The target is an anti-sigma regulatory factor from Paenibacillaceae.

Target sequence: MEMELFNISRLSDAIYARQRGREMAKEIGFGIVDQTRIAFTISELTNSTATMHEMSHLMIGRLESEKGEAGIELTLVGEDNCFLDLELKWIAVWSEEWDITVNRKRGTCFSLRKWIPLPYGMETTSMKMQHFALGEE

Starting nanobody, numbered sequentially along the chain: EVKLVESGGGLVQPGGSLRLSCAASGSTFILDLMGWYRQTPGKQRDLVADITSGGSKIYGDSVKGRFTISRDNTKNTVYLQMNSLKPEDTAVYYCYGARFRGGDYWGQGTQVTVSS

Predicted starting complex, target first:
């Protein structure tokens, strides 16, 4: 799995991360709409930490499933409580678009995964059920 | 229903300037993201620039320093000032808009041609 780490402490860090995420999504094979939405999501993830006066780390990773699906993973880690409003926003807004995982042990870890869908409907249905079960809290 | 309408395209000599504009009509809300893509025949659309409602901007590498994106949220309109134009900038320029909660919108495109 290839990944790139970004230290986010100011707006210029977030802008760079958004640009890199768009480029990685293009390289993975996402269509232009998904490239834009992935970049927009990165901007939303990183702008919230800037307003909370906390440093955060964003990891952008390339995924591949056992079935060969390509995907992208966005992982945001920050200090406790700095992501509370973001967590509520994400659950309400992005759970239909992204496969979301939240780990609250040491610092909040917020992982979002998006996949390039397989062409077959029955495979897609099984994948939706599996992702839905894993992504809900 | 949201409709994106581009204007300002045309023919210009190398080194010249153009200003594109795109207004979102039929919307009761401000688009969270507006921007410009361009496409040459046989290729995928490439990012030129985008801007969030909060003013955060991204530029494609080939236009950085020559193009400036801006927006007027009260008019739900995005602008692209294109300076120092090169033949490589010749393309159809598409307005793009998106909402955070889904909903993506494309304009029909406006031709920009840079030729001596």
């Amino acid at each position: 799995m290839e990944m790139e780490l970004f230290n986010i402490s100011r707006l210029s860090d977030a802008i760079y991360a958004r640009q890199r995420g768009r480029e990685m999504a293009k390289e993975i094979g996402f269509g232009i709409v998904d490239q834009t939405r992935i970049a927009f999501t990165i901007s939303e993830l990183t702008n919230s930490t800037a307003t909370m006066h906390e440093m955060s780390h964003l990891m952008i990773g390339r995924l591949e499933s056992e079935k060969g699906e390509a995907g992208i993973e966005l992982t945001l880690v920050g200090e406790d409580n700095c992501f509370l409003d973001l967590e509520l926003k994400w659950i309400a807004v992005w759970s239909e678009e992204w496969d979301i995982t939240v780990n609250r042990k040491r610092g909040t870890c917020f992982s979002l995964r998006k996949w390039i869908p397989l062409p077959y409907g029955m495979e897609t249905t099984s994948m939706k059920m599996q992702h839905f079960a894993l992504g809900e809290e | 229903e949201v409709k994106l309408v581009e204007s300002g395209g045309g023919l210009v000599q190398p080194g010249g300037s153009l200003r594109l504009s795109c207004a979102a009509s039929g919307s009761t809300f401000i688009l969270d993201l507006m921007g410009w893509y361009r496409q040459t025949p046989g290729k995928q659309r490439d990012l030129v620039a985008d801007i969030t409602s909060g003013g955060s901007k991204i530029y494609g590498d080939s236009v950085k320093g020559r193009f400036t994106i801006s927006r007027d949220n009260t008019k739900n309109t995005v602008y692209l000032q294109m300076n120092s134009l090169k033949p490589e900038d010749t393309a159809v320029y598409y307005c793009y808009g998106a909402r955070f909660r889904g909903g993506d919108y494309w304009g029909q495109g406006t031709q920009v041609t840079v030729s001596s």

All structures and binding outcomes here are computational predictions, and none has been measured.

If the binder is given G102E, it is predicted to bind the target worse. Its Gly102, in CDR3, only grazes target Arg37, and the variant cannot be placed reliably on the target, so contacts do not explain the loss.

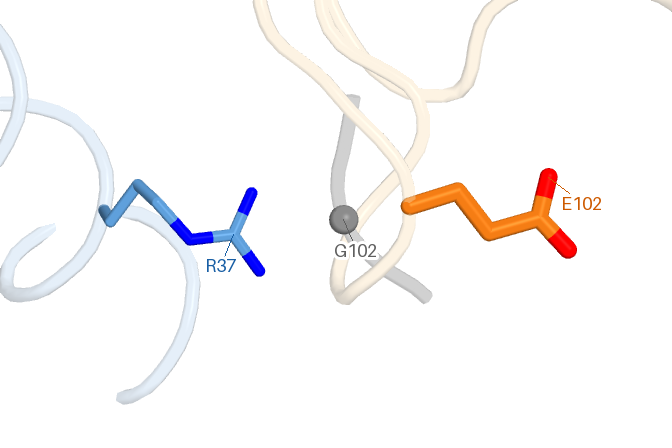
G102E, laid onto the earlier design's pose near target Arg37, with the old side chain gray, the new one orange and target residues blue. In every panel, a dashed line is a polar contact in that particular model; the description keeps to bonds found in a majority of the models.

Consider D104L. Relative to the running best, still the starting design, predicted affinity is lowered. The binder's CDR3 Asp104 forms a salt bridge with target Arg37. The variant has no dependable pose, but leucine cannot pair with that charge, which plausibly accounts for the drop.

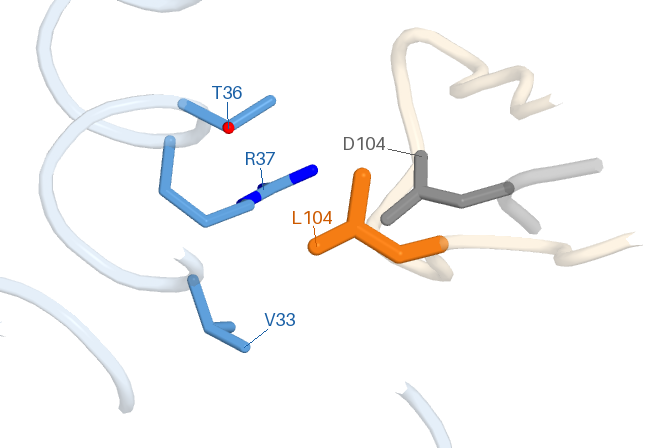
D104L with target Val33, Thr36 and Arg37.

The R101W variant looks, in prediction, like a worse binder than the running best. The binder's CDR3 Arg101 rests against target Val93. Tryptophan might be too bulky here, though the variant's placement is too uncertain to tell.

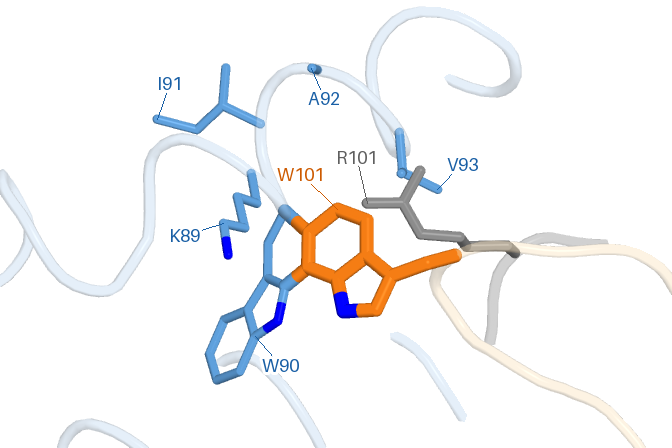
R101W with target residues Lys89 through Val93.

The computed verdict on Y96L, G102S and D104T together is reduced binding. Before substitution, binder Tyr96 lies against target Thr36, while binder Gly102 brushes target Arg37 and binder Asp104 pairs with it. No trustworthy pose emerges. Losing the aspartate is a reasonable suspect, but its effect cannot be separated from the others.

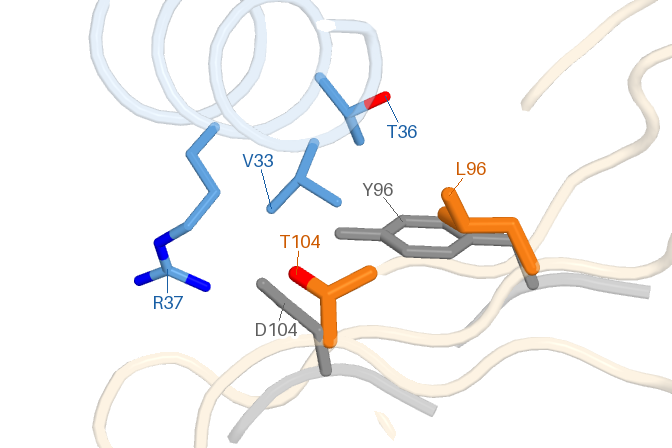
D104T and Y96L with target Val33, Thr36 and Arg37.

With Y96Q, the binder is expected to perform about like the running best. Glutamine keeps the contact that the CDR3 tyrosine makes with target Thr36, suggesting that an aromatic ring is unnecessary here. The starting design remains the running best.

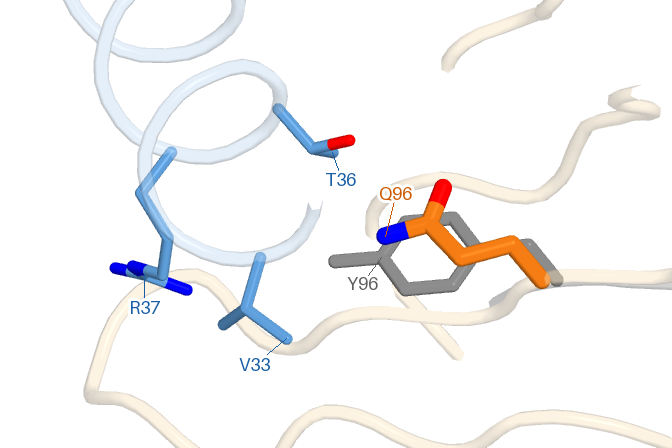
Y96Q with target Val33, Thr36 and Arg37.

I58D is predicted to make the binder bind the target better. In CDR2, Ile58 sits against target Arg18 and Gln19, whereas Asp58 forms a salt bridge with target Arg22. A carboxylate appears to suit this arginine-rich helix better than a hydrocarbon does. The substitution is carried forward.

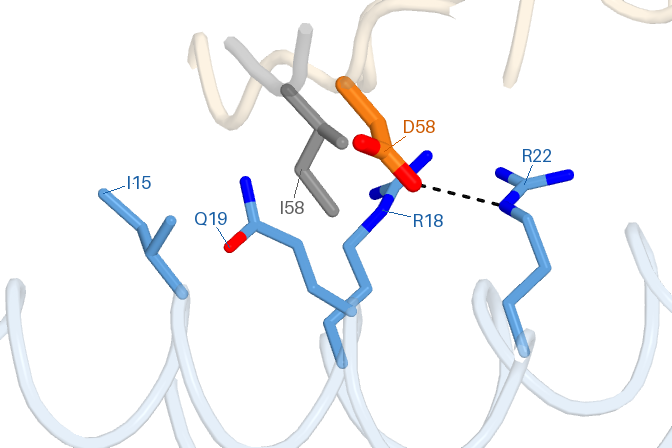
I58D with target Ile15, Arg18, Gln19 and Arg22.

If the binder is given G54R, K57Y and A98Y, it is predicted to bind better. In CDR2, Arg54 makes a salt bridge with target Glu44 where glycine had no steady contact, and Tyr57 settles against target Ile15, which lysine only skimmed. In CDR3, Tyr98 lies against target Arg37 and Phe40, replacing alanine's marginal contact with Arg37.

Elsewhere, binder Leu33 reaches target Thr36 and binder Arg101 pairs with target Glu96. Binder Arg99 and Phe100 lose their backbone hydrogen bonds to target Arg37, and Phe100 leaves target Glu44. The added charge pairing and aromatic surface seem to outweigh these losses. All three substitutions are kept, with no way to apportion the credit.

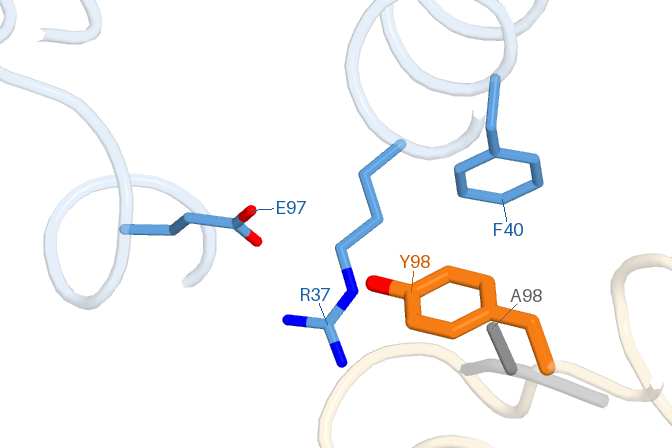
A98Y with target Arg37, Phe40 and Glu97.

Consider R54L, D58I and Y98A. Relative to the running best, predicted affinity is sharply lowered. The binder's Leu54 cannot pair with target Glu44, its Ile58 gives up the salt bridge to target Arg22, and its Ala98 no longer reaches target Phe40. Binder Arg99 regains its backbone hydrogen bond to target Arg37, but this apparently falls well short of compensating.

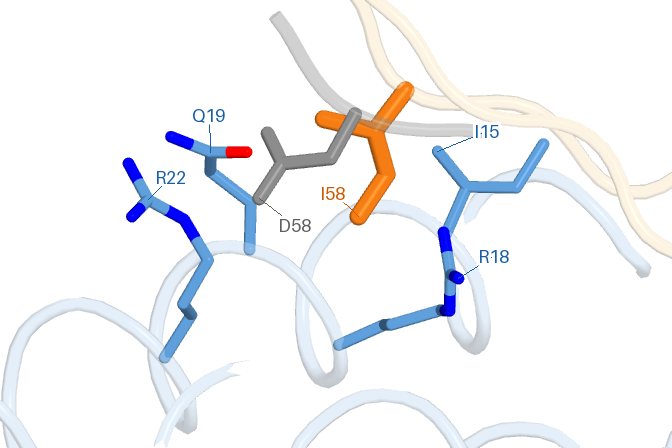
D58I with target Ile15, Arg18, Gln19 and Arg22.

The D58H variant looks, by computation, like a far worse binder than the running best. The binder's histidine still touches target Gln19 and Arg22, but the salt bridge to Arg22 is gone. Because this substitution stands alone, it strongly suggests that position 58 needs negative charge and that filling the space is not enough.

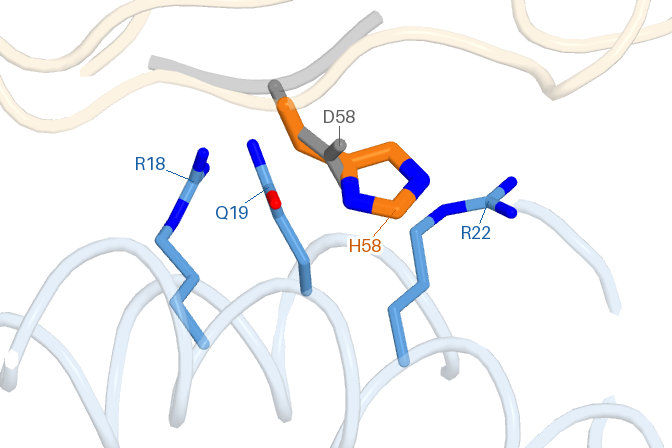
D58H with target Arg18, Gln19 and Arg22.

The predicted verdict on T52S, R54Q and Y98A is reduced binding. In CDR2, Ser52 lacks threonine's methyl group and loosens the contact with target Phe40, while neutral Gln54 only skims target Glu44 and Asn47. The binder's Ala98 also gives up target Phe40. CDR3 recovers its backbone hydrogen bonds to target Arg37, yet the thinner cover on Phe40 and the missing Glu44 salt bridge probably cost more.

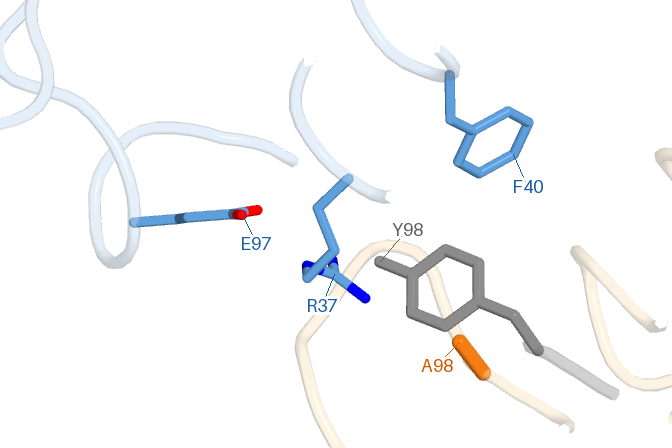
Y98A with target Arg37, Phe40 and Glu97.

With R54K, S56T and D58L, the binder is expected to underperform the running best. Its Lys54 preserves the salt bridge to target Glu44. Its Thr56, however, loses the hydrogen bonds that Ser56 makes with target Arg18 and Ser43, perhaps because the extra methyl group crowds the site. Binder Leu58 touches target Arg22 without pairing with it, and binder Asp50 loses its own salt bridge to that arginine. A new hydrogen bond from binder Lys64 to target Gln19 seems insufficient to offset these losses.

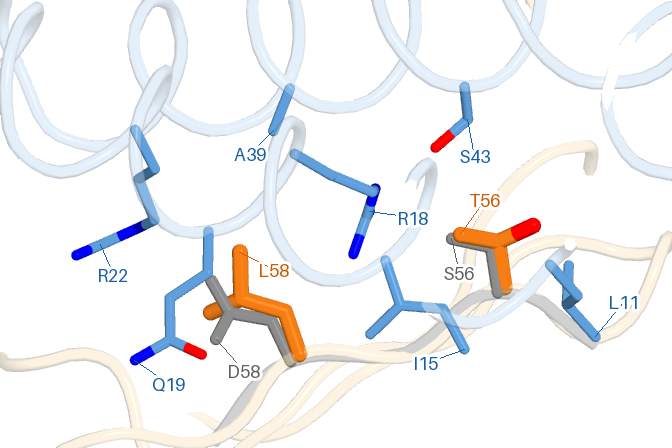
D58L and S56T with target residues including Ile15, Arg18, Gln19, Arg22 and Ser43.

Together, F100G, R101G and G102E are predicted to make the binder bind better. CDR3 gives up Phe100's contacts with target Phe40, Val93 and Trp94, along with Arg101's salt bridge to target Glu96, and Glu102 finds no steady partner. In CDR1, Asp32 gains contact with target Trp90 while Leu33 leaves target Thr36.

These contacts do not readily explain the gain. A trimmer, more flexible loop may let the rest of the binder seat better. G102E was unfavorable alone in the starting design, so its effect may depend on context. All three substitutions are carried forward.

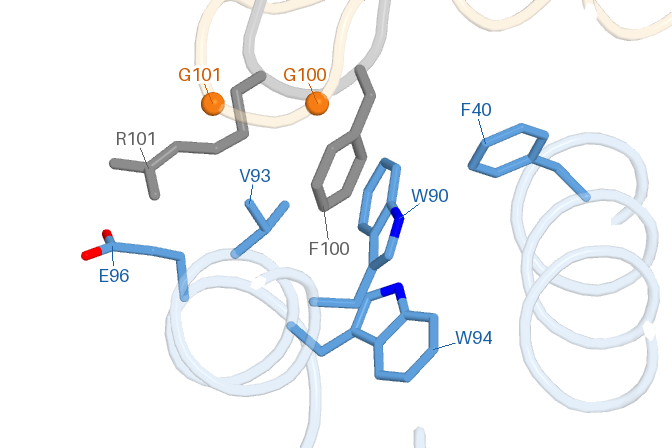
F100G and R101G with target Phe40, Trp90, Val93, Trp94 and Glu96.

If the binder is given F29D, T52Q and D104S, it is expected to bind worse. Its CDR1 position 29 has no steady target contact with either side chain. Binder Gln52 stays against target Phe40 and adds hydrogen bonds to target Arg18, Ser43 and Glu44. However, binder Ser104 forfeits the salt bridge to target Arg37, binder Tyr57 loses its backbone hydrogen bond to target Arg18, and binder Asp58 fits less closely against target Arg22. The new hydrogen bonds may come at the expense of established contacts.

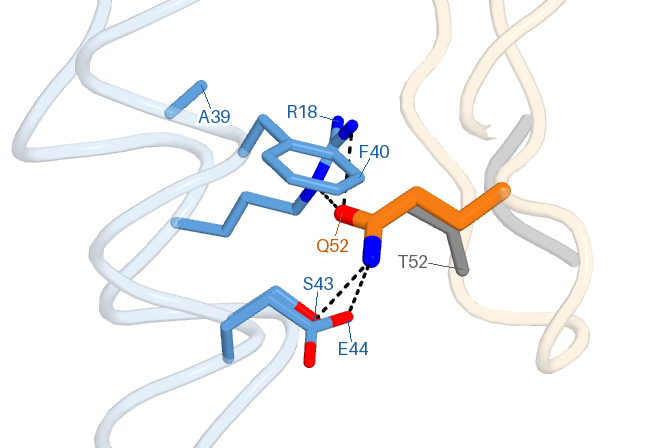
T52Q with target Arg18, Ala39, Phe40, Ser43 and Glu44.

Consider D32G, T52Q and D104S. Relative to the running best, computed affinity is lowered. The binder's Gly32 sheds most of aspartate's contact with target Phe40 and Trp90. Its Gln52 makes the same hydrogen bonds as before, and its Tyr57 again loses the bond to target Arg18. Binder Ser104 now hydrogen-bonds to target Arg37, probably a weak replacement for a salt bridge. Since T52Q and D104S appear together in both variants, neither can be blamed alone.

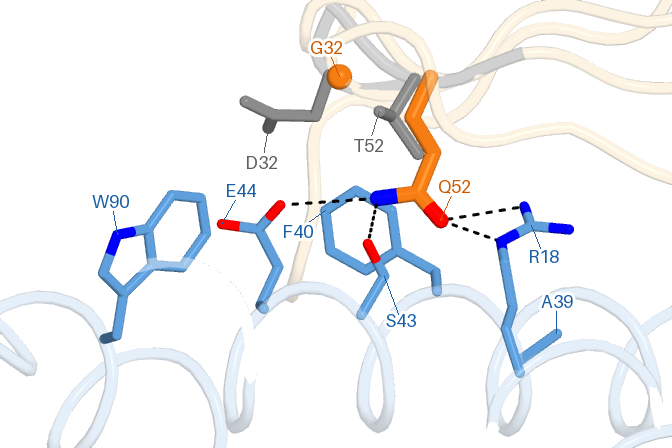
T52Q and D32G with target residues including Arg18, Phe40, Ser43, Glu44 and Trp90.

The L33V, R54Y and D58Q variant looks, in prediction, like a far worse binder than the running best. The binder's Val33 keeps leucine's contact with target Phe40. Its Tyr54 hydrogen-bonds to target Ser43 and Glu44, and its Gln58 to target Arg22, but both replace salt bridges. Binder Asp32 also leaves target Trp90, and binder Tyr57 leaves target Ile15. Neutral hydrogen bonds again appear to be poor substitutes for charge pairs, despite added framework contacts with target Ile32 and Val33.

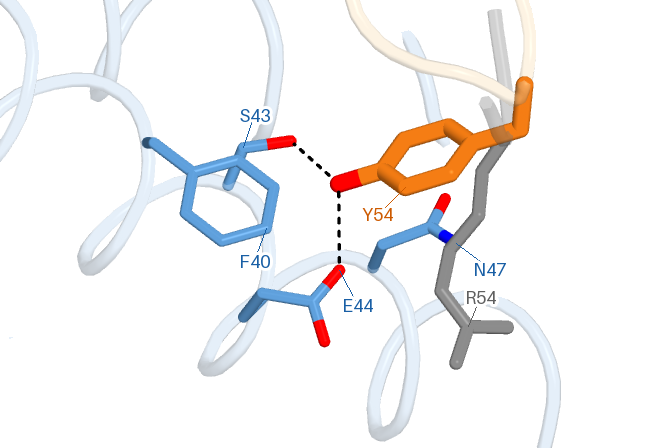
R54Y with target Phe40, Ser43, Glu44 and Asn47.

The best design overall carries G54R, K57Y, I58D, A98Y, F100G, R101G and G102E. It is predicted to bind far better than the starting design, with moderate confidence in the modelled interface.

Final sequence: EVKLVESGGGLVQPGGSLRLSCAASGSTFILDLMGWYRQTPGKQRDLVADITSRGSYDYGDSVKGRFTISRDNTKNTVYLQMNSLKPEDTAVYYCYGYRGGEGDYWGQGTQVTVSS

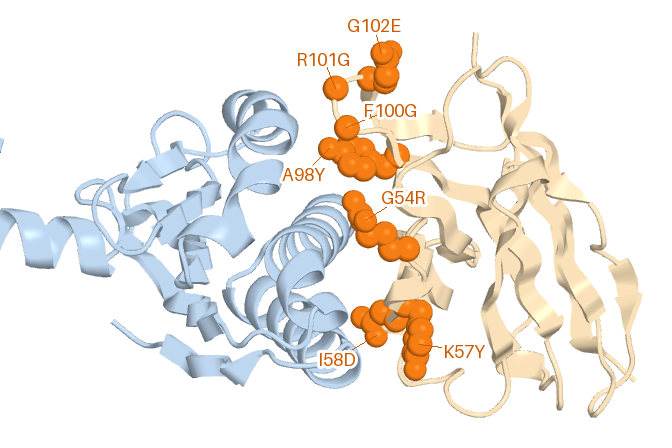
The final complex, with the target pale blue, the binder pale orange and side chains that differ from the start as orange spheres.

The predictions favor a binder that matches the charges on this target's helices. The clearest preference is for aspartate at binder position 58, facing target Arg22. Binder Asp50 pairs with target Arg18 and Arg22, and binder Asp104 with target Arg37. Opposite target Glu44, a positive residue at binder position 54 appears suitable, although it is never changed alone.

The favored design surrounds target Phe40 with binder Asp32, Leu33, Thr52 and Tyr98, and sets binder Tyr57 against target Ile15. Framework Tyr37 and Leu47 add contacts with target Ile32, Thr36 and Arg22. Binder position 96 tolerates glutamine as well as tyrosine, and glycines at 100 and 101 are favored in combination with Glu102. The predictions argue against tryptophan at binder position 101, against thinning the cover on target Phe40, and above all against exchanging the salt bridges at binder positions 54, 58 and 104 for neutral contacts, even ones that hydrogen-bond.